Scientist: The target is Prostate and testis expressed 4: IRKMNTLLLVSFSLLYLKEVMGLKCNTCIYTEGWKCMAGRGTCIAKENELCSTTAYFRGDKHMYSTHMCKYKCREEESSKRGLLRVTLCCDRNFCNVF

The starting nanobody, numbered sequentially along its chain, is: QVQLVESGGGLVQAGGSLRLSCAASGFTGGNYHDRWYRQAPGKEREWVAAINNAGGTTYYADSVKGRFTISRDNAKNTVYLQMNSLKPEDTAVYYCNVLSYDERGGMQMYWGQGTQVTVSA

Structure prediction before any mutation:
């Protein structure tokens, strides 16, 4: 007798679809201007992750950014000694562009 | 050229409401993150609220949660900040800010000129 559980089979199918259809994000350890200088790649966002950019500014001048799949991503910012750190979150494939 | 123009500031009594608007023009695609900031006299500029480019998820500073609502009308390319239950501590110049990704020049930050909000006791 086939012991396959319909719920288990549906769960496996959903996990596969989530892997294939999951939110795809850019990764980069260090972006300067529009160019990823190190660690360019992609990731698939896990549950409770979004595509993220953390960008650093002095005044209005962009200094560098980091790009990743980020757990519990929130748009927020902080400033310390004239360096502004801005966290950006988005939910479309590759939306965290360099 | 990108331009951001704020409006809707003014004088209001504590407990009152104001709705700020930020009309944007000159953007040519890409991902936009719309934000509101404020700067009170003698204080550093602080982030207040953000909405992502899809007009979806909103984020708020703890000091304004439950009182302020950010929203966007994509057809008018305008971002709003509804400010309810205003307190004297909310007195500040409010600035509209947009972060936009520009594949030619990377990330760009744009600021409006600011609109004054004054909340009297």
């Amino acid at each position: 007798i086939r012991k396959m559980n319909t719920l288990l089979l549906v769960s496996f199918s959903l996990l596969y679809l989530k892997e294939v259809m999951g939110l795809k994000c850019n990764t980069c350890i260090y972006t300067e201007g529009w160019k990823c200088m190190a660690g360019r790649g992609t990731c698939i966002a896990k549950e409770n992750e979004l595509c993220s950019t953390t960008a650093y500014f002095r005044g209005d001048k962009h200094m560098y950014s980091t790009h990743m799949c980020k757990y519990k991503c929130r748009e927020e910012e902080s400033s310390k000694r004239g360096l502004l750190r801005v966290t950006l979150c988005c939910d479309r494939n590759f939306c965290n562009v360099f | 050229q990108v331009q951001l123009v704020e409006s809707g500031g003014g004088l209001v009594q504590a407990g009152g409401s104001l709705r700020l608007s930020c009309a944007a023009s000159g953007f040519t695609g890409g991902n936009y993150h719309d934000r509101w900031y404020r700067q009170a006299p003698g204080k550093e500029r602080e982030w207040v609220a953000a909405i992502n480019n899809a007009g979806g998820t909103t984020y708020y500073a703890d000091s304004v949660k439950g009182r302020f609502t950010i929203s966007r009308d994509n057809a008018k390319n305008t971002v709003y900040l509804q400010m309810n239950s205003l307190k004297p501590e909310d007195t500040a110049v409010y600035y509209c800010n947009v972060l936009s990704y520009d594949e030619r020049g990377g990330m760009q930050m744009y600021w409006g000129q600011g609109t004054q909000v004054t909340v009297s006791a």

Colleague: The structures here are computer models, and every effect on binding is predicted from them rather than measured.

Scientist: What happens with tryptophan in place of the binder's Ala54, glutamate for Tyr59 and valine for Tyr101?

Colleague: The modelled interface is essentially unchanged, so the starting design remains the current lead. In CDR2, Trp54 leans on target Arg92, which alanine only grazed, and Glu59 lies against target Arg74 and Glu75 as tyrosine did. In CDR3, Val101 keeps the contact with target Val97.

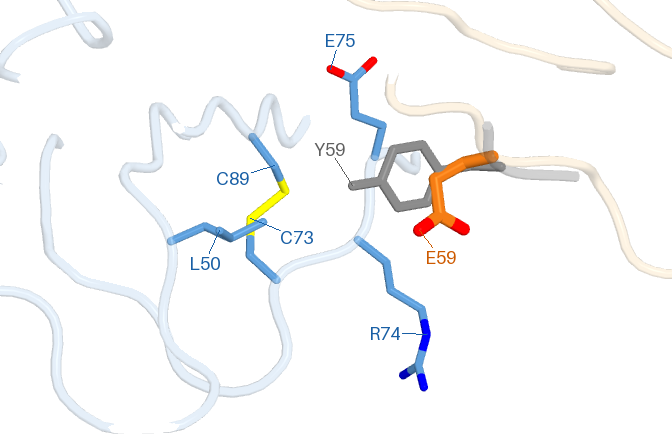
Glutamate in place of Tyr59 near target Arg74 and Glu75, with the old side chain gray, the new one orange and target residues blue. Dashes in these pictures mark polar contacts in a single prediction; the text follows the consensus of the predictions, so the two can differ.

Scientist: And phenylalanine in place of Leu99 in CDR3?

Colleague: It is predicted to bind worse. Leucine rests on a hydrophobic patch formed by target Phe57, Val86 and Leu88, while the variant has no reliable placement. A rigid ring may be too bulky there.

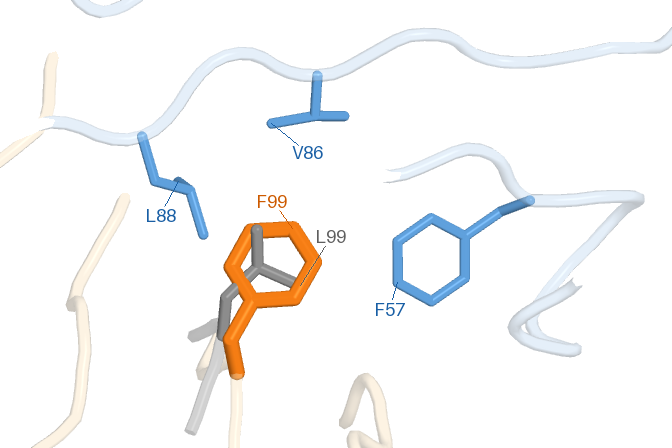
Phenylalanine in place of Leu99, with target Phe57, Val86 and Leu88.

Scientist: What about tryptophan in place of Arg35 in CDR1?

Colleague: The modelled interface deteriorates sharply. Arginine forms a salt bridge with target Glu77, and with tryptophan the binding mode becomes uncertain. Losing the positive charge beside that carboxylate is a likely cause.

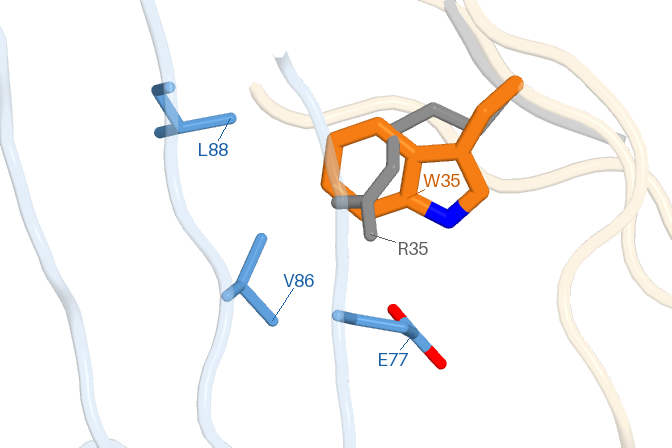
Tryptophan in place of Arg35, overlaid on the earlier pose, with target Glu77, Val86 and Leu88.

Scientist: Suppose we put serine in place of His33, tyrosine for Arg35, arginine for Asn52 and glycine for Tyr101?

Colleague: That is far inferior by the score. No dependable pose emerges, and the swaps remove both His33, which hydrogen-bonds to target Glu75, and the salt-bridging Arg35. Either could matter, but this step cannot apportion the blame.

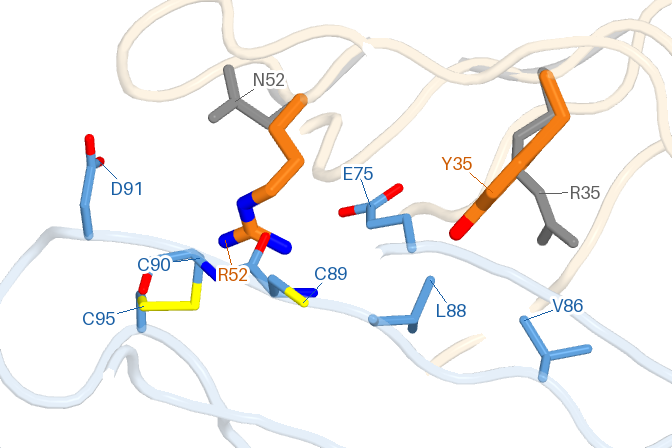
Arginine in place of Asn52 and tyrosine for Arg35, overlaid on the earlier pose, with target Glu75, Leu88 and Asp91.

Scientist: How about aspartate in place of Asn31, glycine for both Arg35 and Leu99, and leucine for Gly105?

Colleague: Predicted binding is much worse, and the model cannot settle on a placement. The binder's Asn31 and Gly105 were only peripheral, so I suspect the new glycines, which strip away the charge facing target Glu77 and the side chain covering the hydrophobic patch.

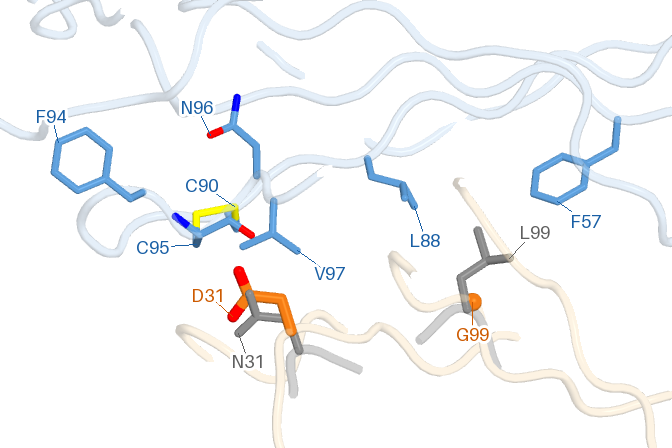
Glycine in place of Leu99 and aspartate for Asn31, overlaid on the earlier pose, with target Phe57, Leu88, Cys95 and Val97.

Scientist: What of serine in place of Asn52, Tyr101 and Met109, with asparagine for Gly106?

Colleague: The modelled interface deteriorates badly, leaving no trustworthy pose. Met109 lay against target Phe57 and Leu84, and Tyr101 against target Val97. Small polar serines probably cover those surfaces poorly, though the other swaps may contribute.

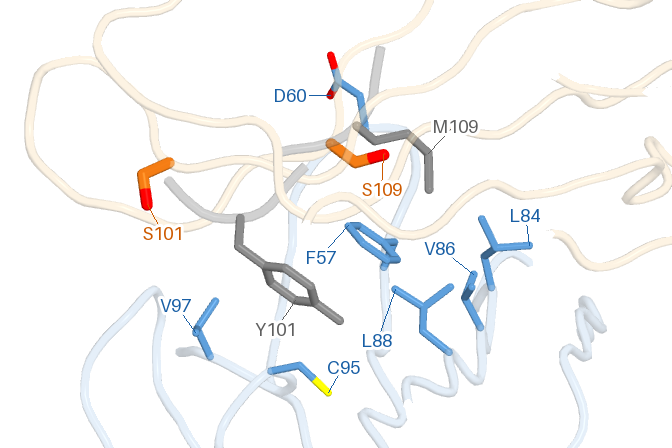
Serine in place of Met109 and Tyr101, with target Phe57, Leu84 and Val97.

Scientist: And valine in place of Leu99?

Colleague: It is about level by the score, so we keep leucine. Valine reaches only Leu88 of the target's patch, while elsewhere binder Asp62 gains a salt bridge to target Arg74. A shorter aliphatic side chain seems easier to accommodate than a ring.

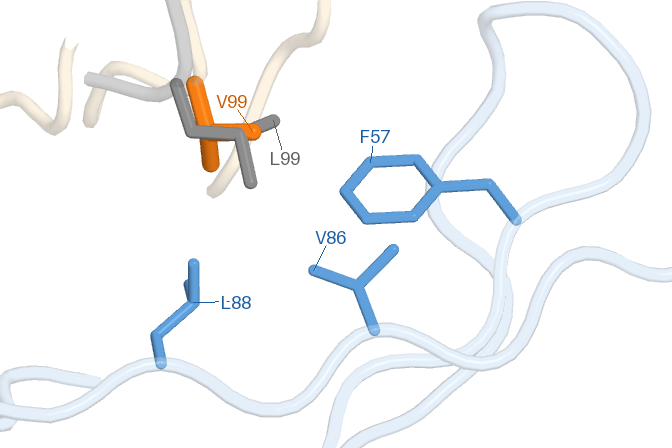
Valine in place of Leu99, with target Phe57, Val86 and Leu88.

Scientist: What comes of asparagine in place of Tyr59, histidine for Tyr101, tyrosine for Glu103 and valine for Arg104?

Colleague: Predicted binding hardly moves. Asn59 keeps target Glu75 but loses Arg74, while His101 adds a hydrogen bond to the backbone of target Phe98. Tyr103 only brushes target Trp34, and Val104 drifts out of contact.

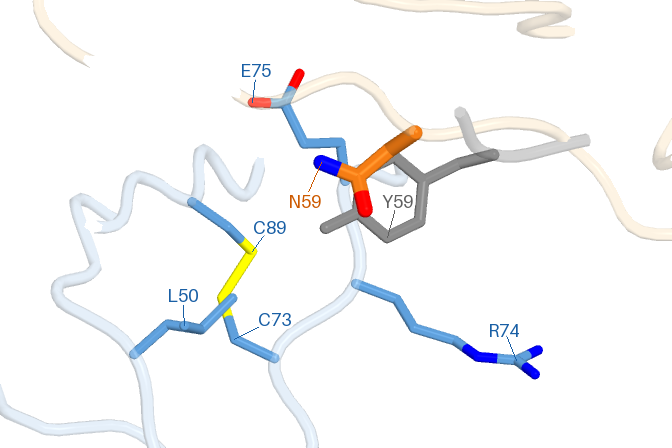
Asparagine in place of Tyr59, with target Arg74 and Glu75.

Scientist: What does methionine in place of His33 do in CDR1?

Colleague: It is predicted to bind far worse, with no convincing pose. Histidine both touches target Leu88 and hydrogen-bonds to target Glu75. Methionine could supply the hydrophobic contact but cannot donate that bond, which suggests the polar role matters.

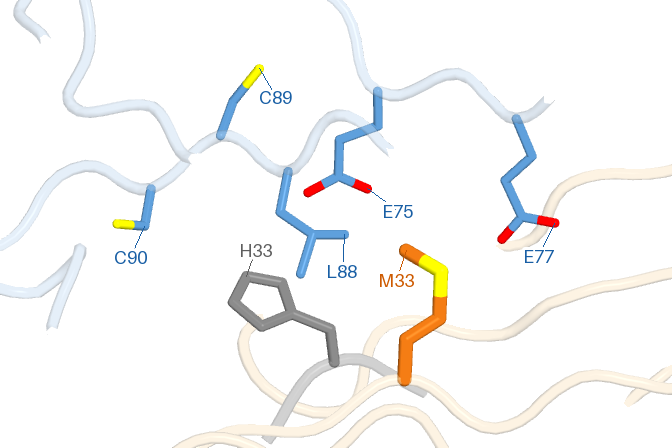
Methionine in place of His33, with target Glu75 and Leu88.

Scientist: And arginine in place of Tyr101?

Colleague: The modelled interface holds steady. Contact with target Val97 gives way to a hydrogen bond to the backbone of target Phe98, apparently an even trade.

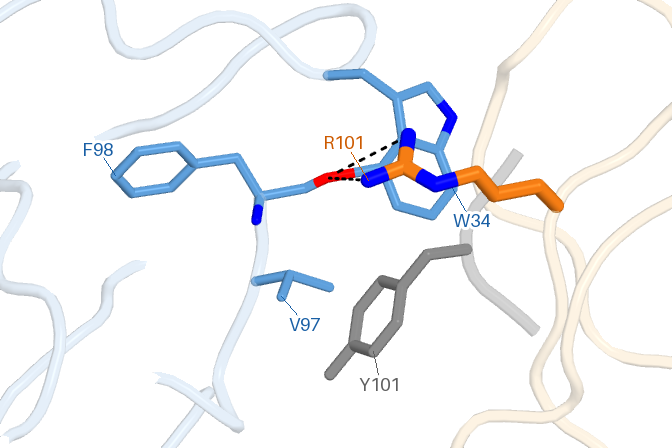
Arginine in place of Tyr101, the old binder overlaid on the new pose, with target Trp34, Val97 and Phe98.

Scientist: Lysine in place of Arg104, in CDR3?

Colleague: There is no real difference by the score. Both side chains are long and positive, and both merely skim target Trp34.

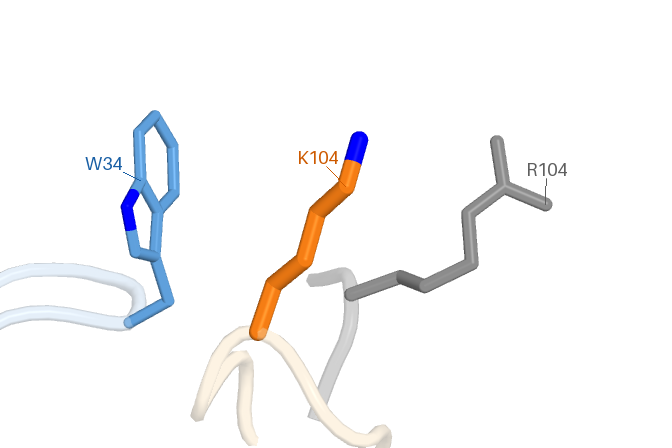
Lysine in place of Arg104, with target Trp34.

Scientist: What about glutamine in place of Gly105 next door?

Colleague: Predicted binding stays about the same. Glycine scarcely reached target Trp34, and glutamine finds no lasting partner. The current lead is still the starting design.

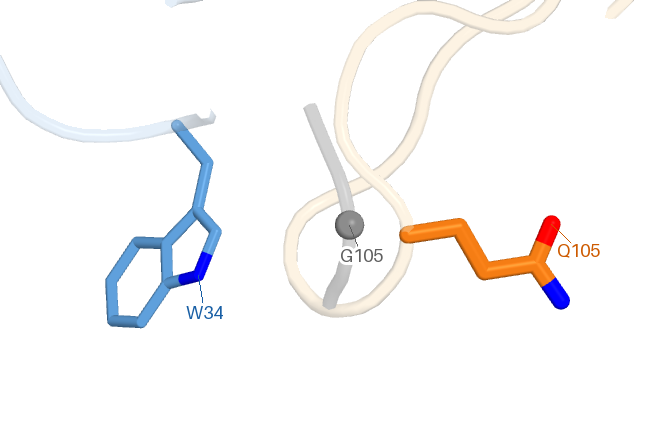
Glutamine in place of Gly105, with target Trp34.

Scientist: Suppose we take arginine in place of His33, glutamate for Asn52, and serine for both Thr57 and Arg104?

Colleague: The modelled interface improves, and this becomes the current lead. Arg33 keeps the contact with target Leu88, forms a salt bridge with target Glu75 and hydrogen-bonds to the backbone of target Cys89. Glu52, where asparagine made little contact, pairs with target Arg92, despite sitting near the like-charged target Asp91. Ser57 hydrogen-bonds to that aspartate, and the Ser104 backbone to target Trp34. Better charge matching plausibly helps, but no single swap can take the credit.

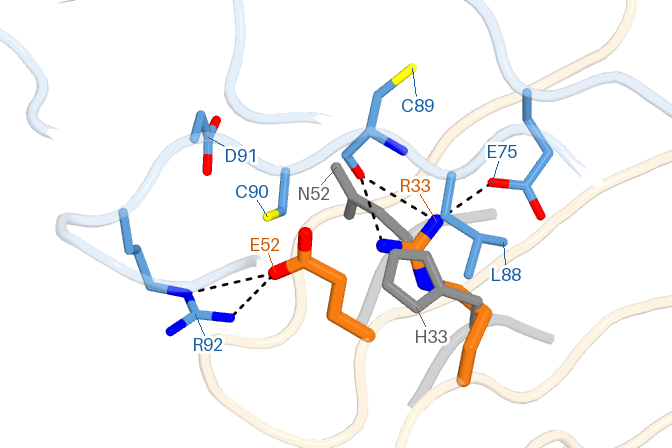
Arginine in place of His33 and glutamate for Asn52, with target Glu75, Cys89, Asp91 and Arg92.

Scientist: On that design, what does tyrosine in place of Gly106 do?

Colleague: It is predicted to bind far better and takes over as the current lead. Glycine only grazed target Gly33, whereas the ring lies against target Glu32, Gly33 and His62, probably covering surface that was bare. In CDR2, Ser57 and Tyr59 also gain hydrogen bonds, to target Arg92 and Asp91 respectively.

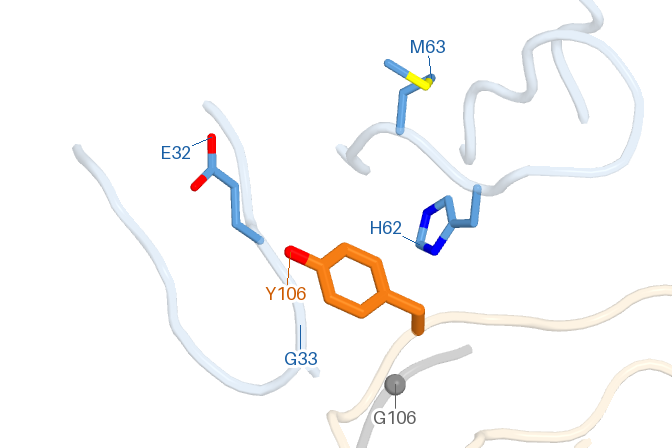
Tyrosine in place of Gly106, with target Glu32, Gly33 and His62.

Scientist: And glycine in place of Tyr59, proline for Tyr101 and leucine for Met107?

Colleague: The result is superior by the score, so all three carry forward. Gly59 gives up tyrosine's contacts with target Cys90 and Asp91, and Pro101 rests on target Trp34 as its predecessor did. Leu107 retains target Phe57 and His62 but loses Ala55 and Leu88. Meanwhile binder Arg35, which had been pairing with target Glu75, regains Glu77. Proline may stiffen the loop, but the contacts do not clearly explain the gain.

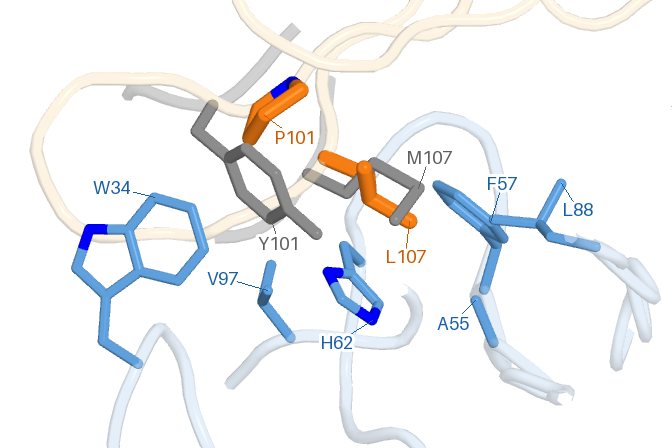
Leucine in place of Met107 and proline for Tyr101, with target Trp34, Phe57 and His62.

Scientist: How about tyrosine in place of Arg33, proline for Gly59, valine for Pro101 and isoleucine for Leu107?

Colleague: The modelled interface deteriorates severely, and its geometry is no longer certain. Losing the salt bridge from Arg33 to target Glu75 is a plausible cause, although the other swaps could also distort the backbone.

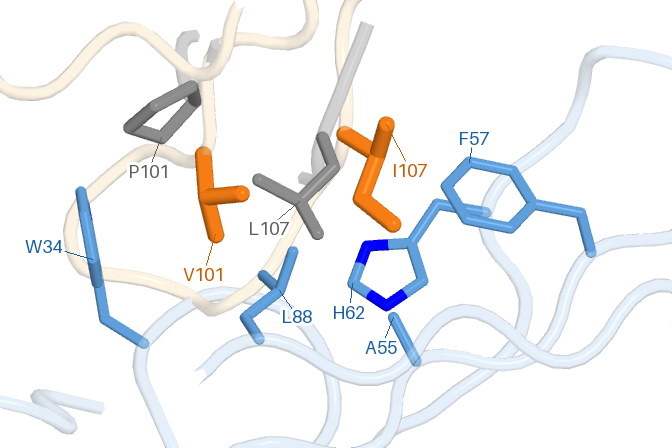
Isoleucine in place of Leu107 and valine for Pro101, overlaid on the earlier pose, with target Trp34, Phe57 and His62.

Scientist: What about alanine in place of both Gly59 and Leu107, threonine for Ser104 and phenylalanine for Tyr106?

Colleague: It is far inferior by the score. The swapped positions keep their partners, so their contacts explain little, though Ala107 offers target Phe57 and His62 less surface. Elsewhere, the binder's framework Trp47 loses target Glu76 and Glu77, hinting at a looser fit.

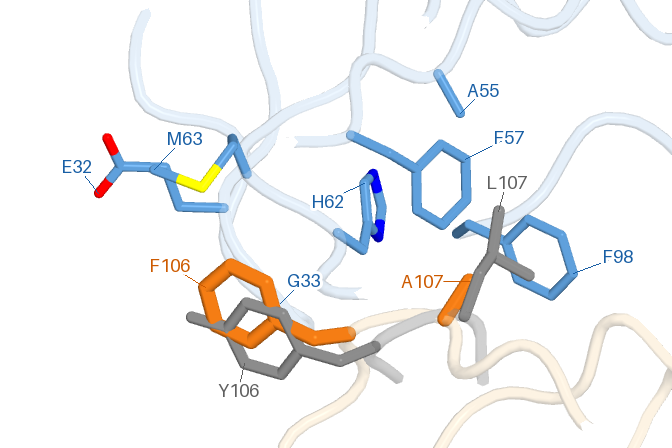
Alanine in place of Leu107 and phenylalanine for Tyr106, with target Glu32, Gly33, Phe57 and His62.

Scientist: And asparagine in place of Glu52, threonine for Ser57, tyrosine for Gly59 and proline for Glu103?

Colleague: It is predicted to bind much worse. Asn52 trades the salt bridge with target Arg92 for a hydrogen bond to the backbone of target Cys89. Ser57 now bonds to target Glu75 and Cys89 in the current lead, and threonine does neither. Binder Thr58 also loses its backbone bond to target Glu75. Tyr59 adds contacts and Pro103 keeps the bond to target Trp34, so the weakened CDR2 network seems the likeliest cause.

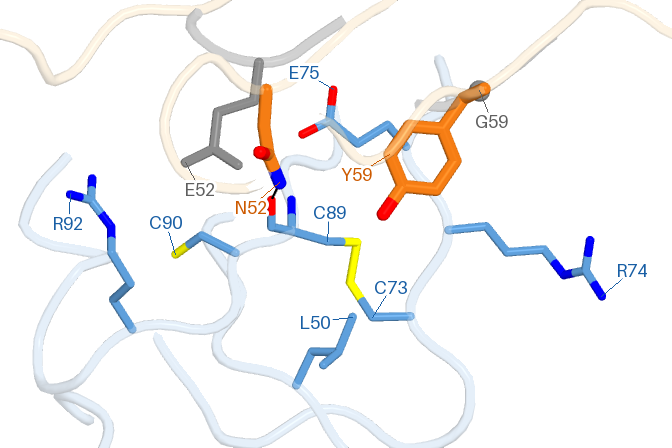
Asparagine in place of Glu52 and tyrosine for Gly59, with target Arg74, Glu75, Cys89 and Arg92.

Scientist: What does phenylalanine in place of Leu99 do in the current lead?

Colleague: The modelled interface deteriorates greatly. Leucine here rests on target Phe57, and the ring again leaves the pose unresolved, consistent with limited room.

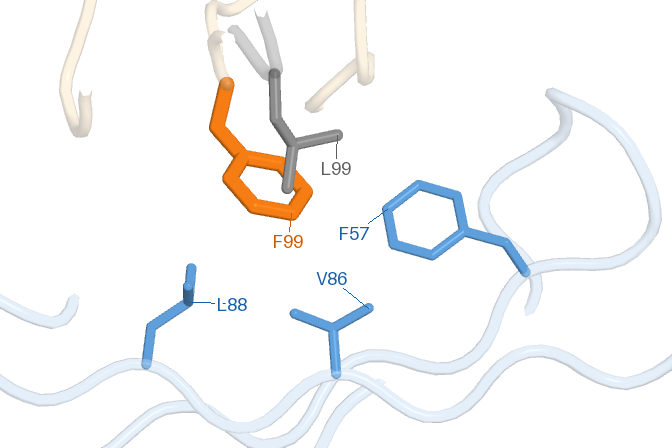
Phenylalanine in place of Leu99, with target Phe57, Val86 and Leu88.

Scientist: Which design comes out best overall?

Colleague: The current lead, predicted to bind far better than the start, with a confidently modelled interface. It carries Arg33, Glu52, Ser57, Gly59, Pro101, Ser104, Tyr106 and Leu107: QVQLVESGGGLVQAGGSLRLSCAASGFTGGNYRDRWYRQAPGKEREWVAAIENAGGSTGYADSVKGRFTISRDNAKNTVYLQMNSLKPEDTAVYYCNVLSPDESGYLQMYWGQGTQVTVSA

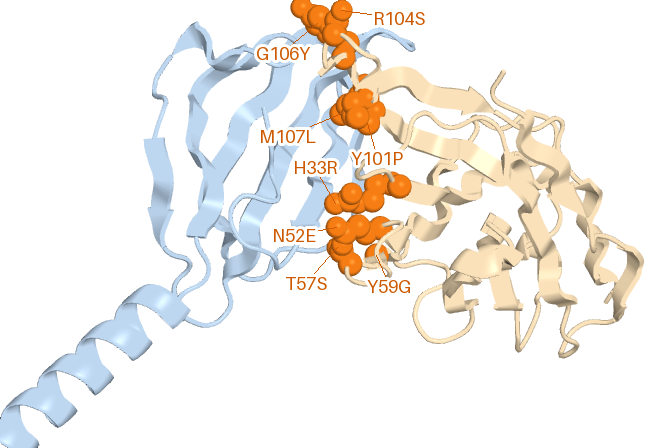
The final complex, target pale blue and binder pale orange, with side chains that differ from the start as orange spheres.

Scientist: So what does this target want from a binder?

Colleague: The predictions favor positive side chains, Arg33 and Arg35, facing target Glu75 and Glu77, supported by framework Tyr37 and Trp47. In CDR2 they favor acidic Glu52 opposite target Arg92 and small, polar Ser57, though these arrived only alongside other swaps. In CDR3 they favor Tyr106 against target Glu32, Gly33 and His62, the clearest single gain, and nonaromatic hydrophobic residues at binder positions 99, 107 and 109 around target Phe57. Binder positions 101, 104 and 105 tolerated variety in the starting design. The models argue against phenylalanine at binder position 99, losing the charge at 35, or putting a purely hydrophobic side chain at 33.